Q: The target is human gamma-aminobutyric acid receptor-associated protein.

Target sequence: MKFVYKEEHPFEKRRSEGEKIRKKYPDRVPVIVEKAPKARIGDLDKKKYLVPSDLTVGQFYFLIRKRIHLRAEDALFFFVNNVIPPTSATMGQLYQEHHEEDFFLYIAYSDESVYG

Starting minibinder: GHEKREEFLRAVEKFARENGGAKEFVSKASEVISGYRRAYAAGASDATLKEYLLILLMDLMDFAAENGDDEEAHALIDQVVPLL

Co-folded model of the target and the binder:
Amino acid sequence: MKFVYKEEHPFEKRRSEGEKIRKKYPDRVPVIVEKAPKARIGDLDKKKYLVPSDLTVGQFYFLIRKRIHLRAEDALFFFVNNVIPPTSATMGQLYQEHHEEDFFLYIAYSDESVYG
Amino acid sequence: GHEKREEFLRAVEKFARENGGAKEFVSKASEVISGYRRAYAAGASDATLKEYLLILLMDLMDFAAENGDDEEAHALIDQVVPLL
Repeated sequence: MKFVYKEEHPFEKRRSEGEKIRKKYPDRVPVIVEKAPKARIGDLDKKKYLVPSDLTVGQFYFLIRKRIHLRAEDALFFFVNNVIPPTSATMGQLYQEHHEEDFFLYIAYSDESVYG
Repeated sequence: GHEKREEFLRAVEKFARENGGAKEFVSKASEVISGYRRAYAAGASDATLKEYLLILLMDLMDFAAENGDDEEAHALIDQVVPLL
């Protein structure tokens, strides 16, 4: 999956920042959230989130829906490594399984249940 | 019940309406959290009140990311998450 954040920030800077966050805030996970390339959905003005590890994926869905001003009937799907994560998982569990070598978790969002 | 629910909702409205510096933000957020606890203790918690608490969490996360005094904001985040 392609993320603009990685194009704008060199790996060593991302790794240094992610490692520092994780050491200073062990109950938080650093997450990058971006719109999937072809998604027809609202943009986010902020990509980087420091998320409580005990927050569920479903609760994080709610926050992102509010930030992009989705209506209740509008669809939203997250993708982590091209897979839709279960809403009952915690963000800490998702981070543990899918964080990258820069210590960030990368999430793409879309209005469609298929990435792309 | 109903009284504590209304008290919480008034605190949420006040938080959303009022502007202030970093100290006022943390103080007002703390009042919202306290209001929720009283509503919960009175048996008045429901999905709507939890949604407001989630919105407060988003504001706290933004505040912690944007301001130099992360400790107070992070302490409030730690208070909110178990209530969700």

Every structure and outcome here is predicted, and none comes from measurement. What happens with E51M in the binder's third helix and V81Y in its fourth?

A: Predicted affinity decreases, so the starting design remains the baseline. Tyr81 keeps valine's contact with target Pro52 and adds packing and backbone hydrogen bonds with target Asp54 and Leu55. However, Met51 lies against target Lys66, whereas glutamate lay against Phe62, and binder Leu54 loses target Gln59. These shifts may outweigh the tyrosine's gains, though either mutation could be responsible.

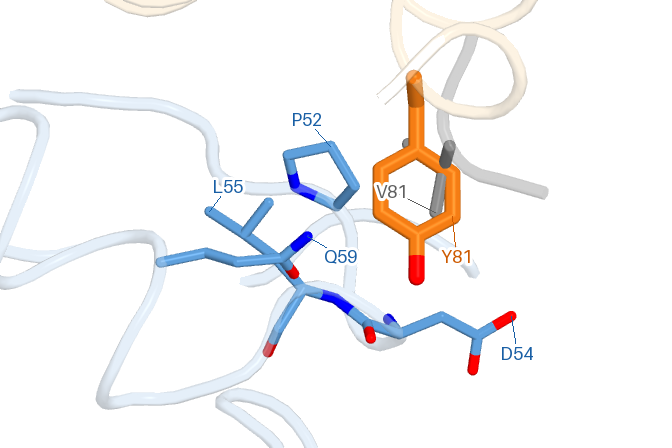
V81Y is shown near target Pro52, Asp54, Leu55 and Gln59, with the old side chain gray, the new one orange and target residues blue. Each close-up shows one of several predicted models, with close polar atoms joined by dashes; the text follows the consensus of the predictions, so the two can differ.

Q: What does I55E do in helix 3?

A: Predicted affinity holds about level, and the mutation is not kept. Binder Ile55 only grazes target Phe62 and Leu63, while glutamate forms a salt bridge with target Lys66. Elsewhere, target Arg67 pairs with binder Asp59 but also comes near the like charge of binder Lys28. That repulsion, or the cost of drawing charges out of water, may cancel the benefit.

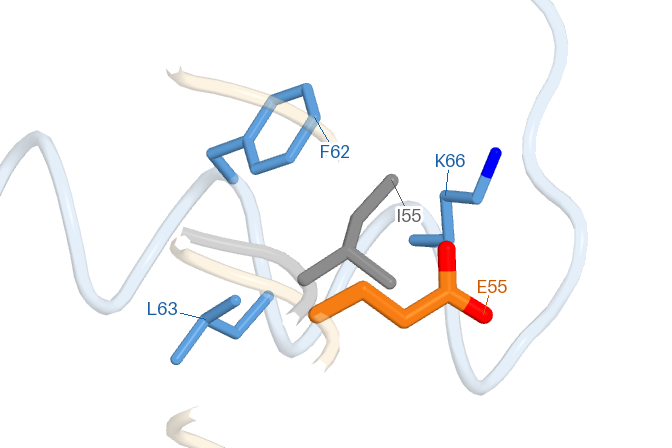
I55E is shown with target Phe62, Leu63 and Lys66.

Q: How about E51W, L54K, H74Y and I77K, across helices 3 and 4?

A: This variant comes out far behind in the prediction and is dropped. In the baseline, binder Glu51 and Leu54 cover target Phe62, while binder His74 and Ile77 meet target Arg28. The variant cannot be placed reliably, so its contacts are unknown. Plausibly, lysine suits neither the nonpolar patch nor the arginine's positive charge.

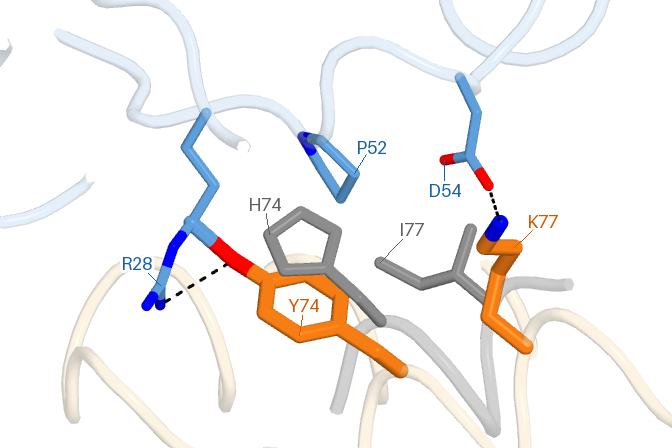
H74Y and I77K appear near target Arg28, Pro52 and Asp54, with the old binder laid onto the new pose.

Q: And M58D, M61Q, D62W and D78E, in the same helices?

A: The result is expected to be a much weaker binder, so the baseline stands. Binder Met58 ordinarily rests on target Leu63 and Arg67, and Met61 on target Val51 and Pro52. Binder Asp62 pairs with target Lys46 and Arg67, and Asp78 with target Arg28. No dependable arrangement emerges for the variant. Making both methionines polar while removing a paired charge probably undermines the centre of the interface.

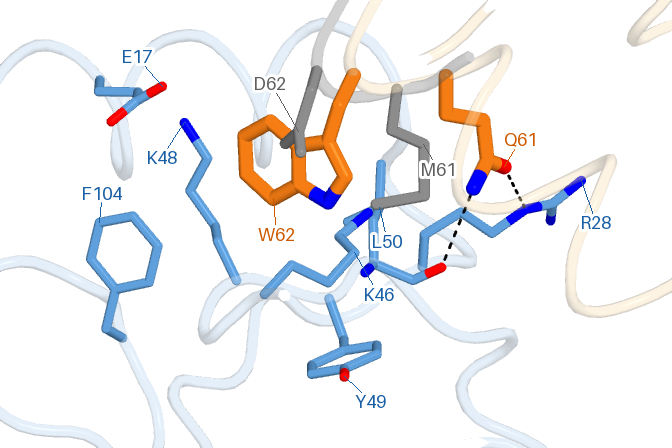
D62W and M61Q appear with target residues including Lys46, Tyr49 and Leu50, the old binder overlaid on the new pose.

Q: What about shortening a helix 3 side chain with I55V?

A: It finishes roughly even in the prediction and is set aside. Valine merely brushes target Arg67, much as isoleucine brushes Phe62 and Leu63, so neither seems to add much packing. Nearby charges trade partners: target Arg67 pairs with binder Asp59 in place of Asp62, and binder Glu51 leaves target Phe62 for Lys66.

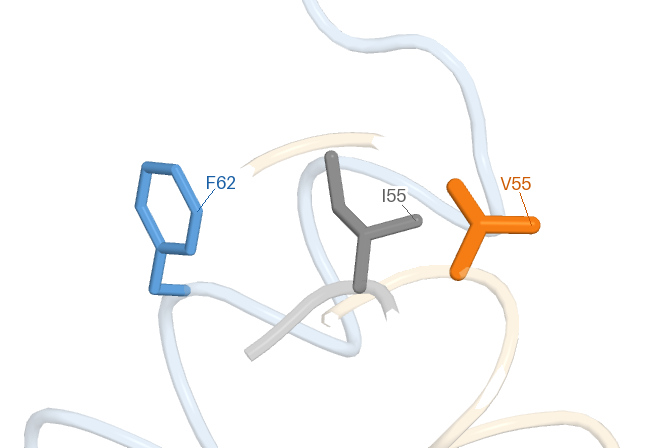
I55V is shown beside target Phe62.

Q: What comes of I55L, L56V and E66D in helix 3, with Q79M in helix 4?

A: The modelled interface improves, and this becomes the baseline. Binder Leu55 settles against target Phe62 and Lys66, where isoleucine made only glancing contact with the target. Binder Asp66 forms a salt bridge with target Lys46 that glutamate lacked. Positions 56 and 79 have no lasting contact before or after, and binder Leu54 loses target Leu63. Leucine branches farther from the backbone, which may help it meet the aromatic ring, but the gain belongs to the whole set.

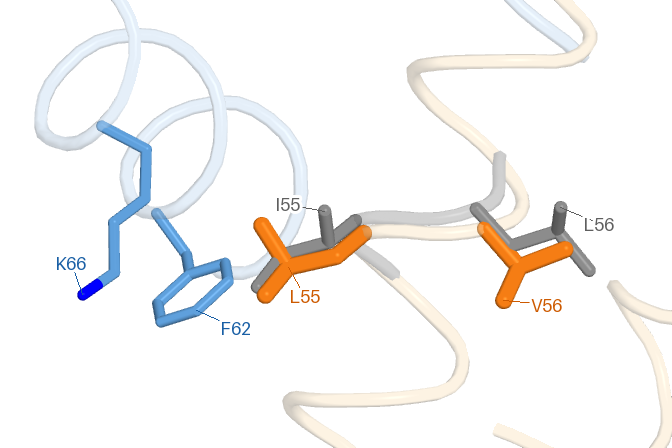
I55L and L56V are shown with target Phe62 and Lys66.

Q: How does E51Q fare in helix 3?

A: Predicted affinity is essentially unchanged, so Glu51 stays. Glutamine leans on target Phe62 just as glutamate does, suggesting that this contact depends more on their shared shape than on charge.

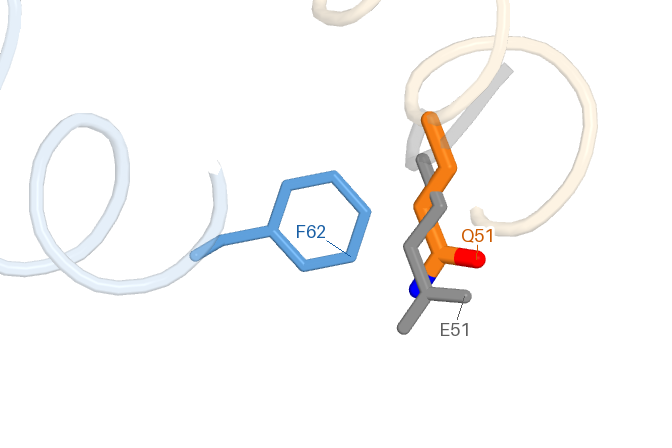
E51Q is shown beside target Phe62.

Q: And K14Q in helix 1 with E24N in helix 2?

A: The variant ties with the baseline in the prediction and is not adopted. Neither position engages the target consistently, with either side chain. A few contacts appear elsewhere, including binder Ala64 against target Leu50, without any evident benefit.

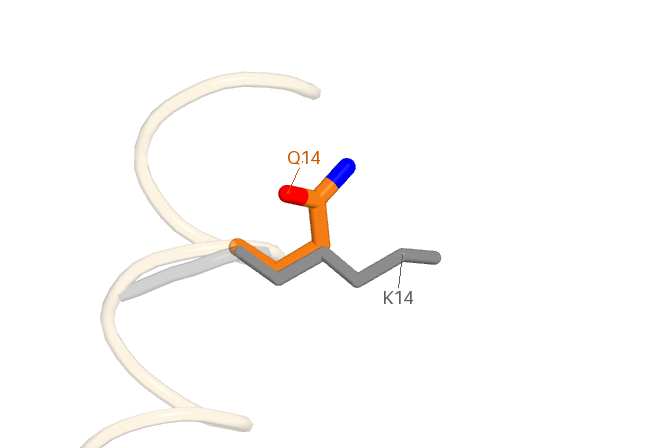
K14Q is shown with the old binder laid onto the new pose and no target residue close enough to draw.

Q: What is the effect of H74D in helix 4?

A: Predicted affinity stays about the same, and histidine is retained. Binder His74 packs against target Tyr25 and Arg28, and hydrogen bonds to Arg28 through both backbone and side chain. Aspartate keeps only the backbone bond, forming no salt bridge despite its charge. Binder Asp69, in a loop, now meets target Tyr25, which may partly compensate.

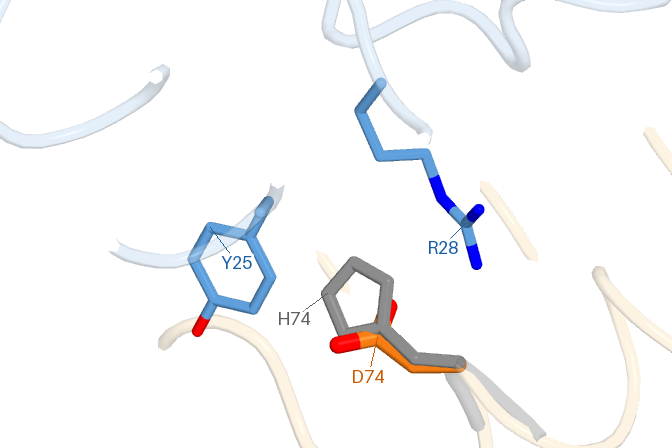
H74D is shown with target Tyr25 and Arg28.

Q: What follows from E51F, L54H, H74Y and I77V, spanning helices 3 and 4?

A: Predicted affinity decreases sharply, and the variant is discarded. Its position on the target is too uncertain to describe. The replaced residues serve two patches, with Glu51 and Leu54 at target Phe62, and His74 and Ile77 at target Arg28. Introducing larger or more polar rings while shortening the isoleucine may spoil the fit at both ends.

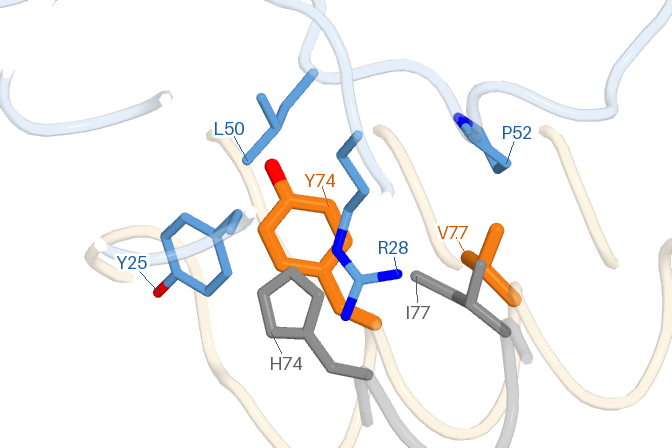
H74Y and I77V are shown with target Tyr25, Arg28, Leu50 and Pro52.

Q: What does H74Q do on its own?

A: It comes out ahead in the prediction and joins the baseline. Gln74 preserves both hydrogen bonds to target Arg28 and the contact with Tyr25, but gives up histidine's packing against Arg28. Binder Asp69 gains target Tyr25, while binder Ile77 loses target Pro52. A flexible amide might allow better hydrogen bond geometry, though the contacts alone do not explain the gain.

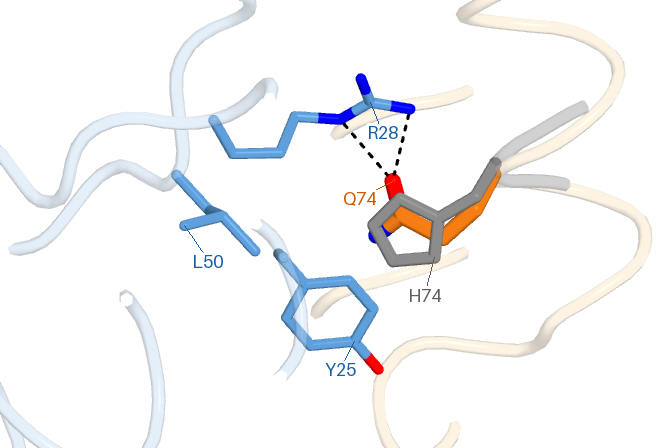
H74Q is shown with target Tyr25, Arg28 and Leu50.

Q: How about L57V, M58D and D62W in helix 3, plus Q74L?

A: The modelled interface deteriorates greatly, so none is kept. Asp58 forms a salt bridge with target Arg67 but lacks methionine's contact with Leu63. Trp62 spreads over target Asp45, Lys46, Tyr49 and Arg67, at the expense of aspartate's salt bridges. Leu74 cannot make glutamine's side-chain hydrogen bond to target Arg28, and position 57 stays marginal. Binder Leu55 also loses target Phe62 and Lys66. The new contacts apparently fail to replace the well-matched old ones.

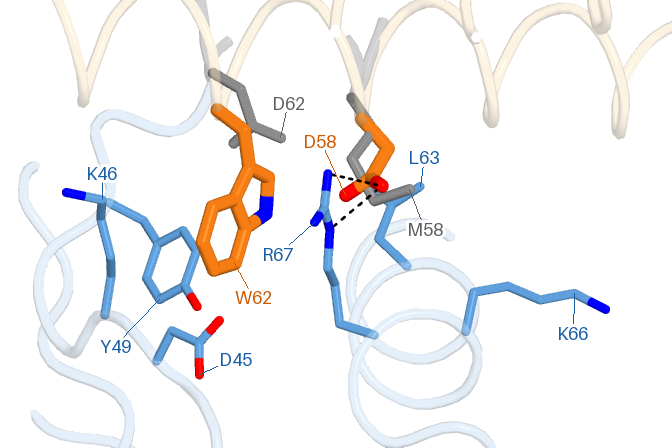
D62W and M58D are shown with target Asp45, Lys46, Tyr49, Leu63, Lys66 and Arg67.

Q: What happens with A65D, late in helix 3?

A: Predicted affinity increases slightly, and the mutation is carried forward. Alanine scarcely reaches target Lys46, whereas aspartate forms a salt bridge with it. That lysine already pairs with binder Asp62, which may be why another acid adds only a little.

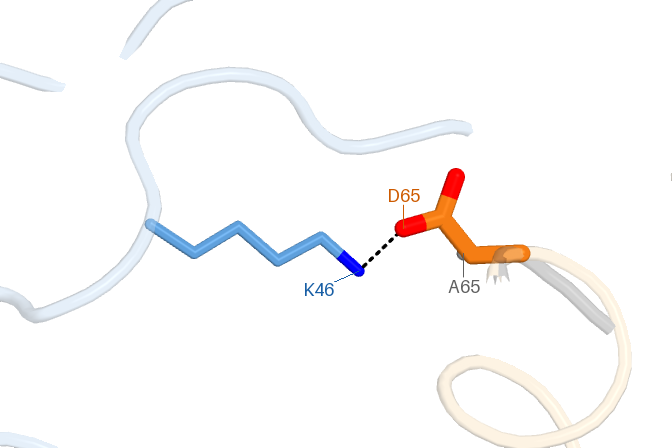
A65D is shown beside target Lys46.

Q: And A47E, T48E and D65Q in helix 3, together with Q74H?

A: The prediction shows no appreciable difference, so the baseline holds. Gln65 exchanges the salt bridge to target Lys46 for hydrogen bonds to the backbone of target Lys48 and Leu50, plus packing against Tyr49 and Leu50. His74 again lies against target Arg28, while positions 47 and 48 still make no sustained contact. Gains and losses may simply balance.

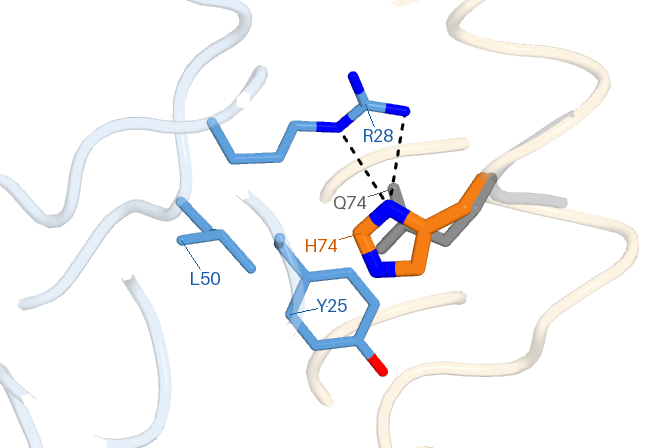
Q74H is shown with target Tyr25, Arg28 and Leu50.

Q: What about E51Y in helix 3?

A: This variant is expected to be a weaker binder, and glutamate stays. Tyrosine touches target Phe62, as glutamate does, but other contacts shift. Binder Met61 loses target Val51 and binder Gln74 loses target Tyr25, while gains include binder Leu84 against target Gln59. The bulky ring may nudge the binder into a less favorable position.

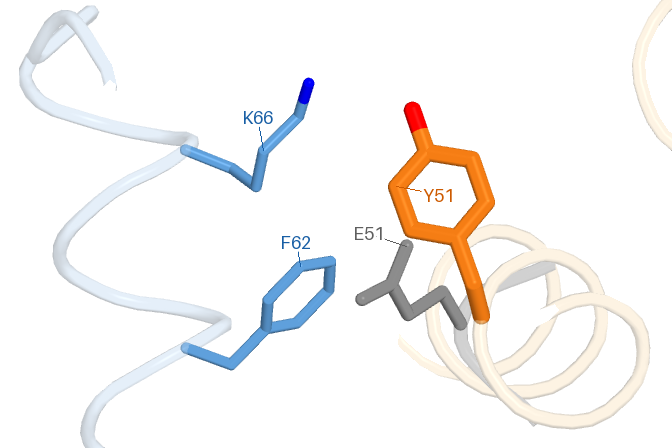
E51Y is shown with target Phe62 and Lys66.

Q: How does V32A in helix 2 fare with Q74H?

A: The pair comes out slightly ahead in the prediction and becomes the baseline. Neither valine nor alanine at 32 holds a contact with the target. His74 keeps glutamine's hydrogen bonds to target Arg28 and adds packing against it. Since glutamine was favored in the earlier single comparison, histidine cannot simply take the credit; the result may depend on context or on an indirect effect of Ala32.

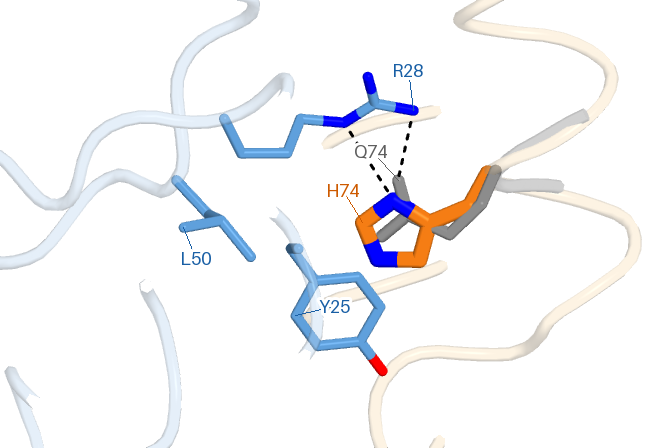
Q74H appears alongside target Tyr25, Arg28 and Leu50.

Q: What do E51I, L54M and D62Y in helix 3 do with H74M?

A: Predicted affinity decreases steeply, and the baseline is retained. Ile51 and Met54 still cover target Phe62. Tyr62 hydrogen bonds to target Asp45, Tyr49 and Arg67 but forfeits aspartate's salt bridges, and Met74 loses the side-chain hydrogen bond to target Arg28. Binder Leu55 also slips off target Phe62, and binder Lys28 approaches the like charge of target Arg67. Poorer charge matching is a plausible cause, although no mutation is isolated.

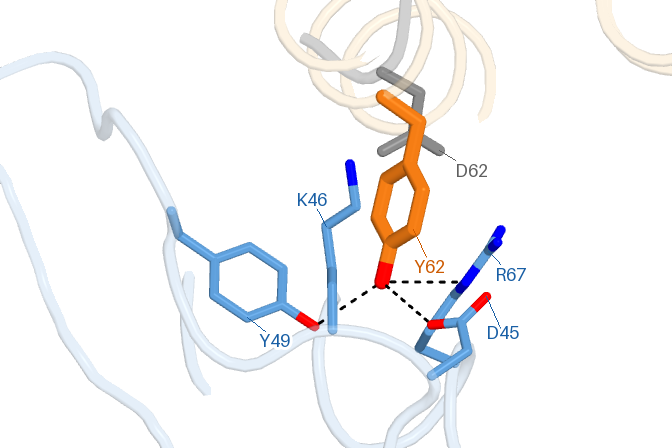
D62Y is shown with target Asp45, Lys46, Tyr49 and Arg67.

Q: Which design is best overall?

A: The one carrying V32A, I55L, L56V, A65D, E66D and Q79M, with the original histidine back at 74. It is expected to be a much stronger binder than the start.

Its sequence: GHEKREEFLRAVEKFARENGGAKEFVSKASEAISGYRRAYAAGASDATLKEYLLLVLMDLMDFADDNGDDEEAHALIDMVVPLL

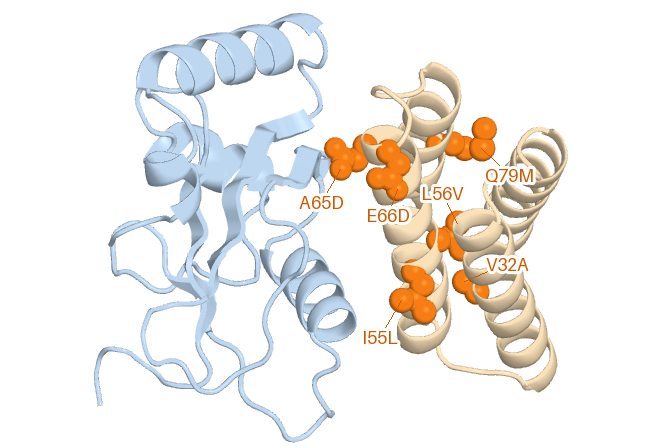
The whole complex is shown with the target pale blue, the binder pale orange and side chains that differ from the start as orange spheres.

Q: What does this target want from a binder?

A: The predictions favor nonpolar packing flanked by acids, presented by helices 3 and 4. Binder Leu54 and Leu55 cover target Phe62, Leu57 meets target Leu55, Met58 meets target Leu63, and Met61 and Val81 meet target Pro52. Binder Asp62 pairs with target Lys46 and Arg67, Asp65 reinforces the pairing with Lys46, and Asp78 pairs with target Arg28, against which binder Ile77 also rests. At binder position 74, the leading designs use histidine or glutamine to hydrogen bond to that arginine. At 51, glutamate and glutamine both serve.

The predictions disfavor tyrosine at 51. They also disfavor combinations that put polar residues at 54, 58 or 61, or an aromatic ring in place of Asp62, though those warnings rest on variants with several mutations. Extra contacts count for little in the predictions when they displace well-matched packing and charge pairs.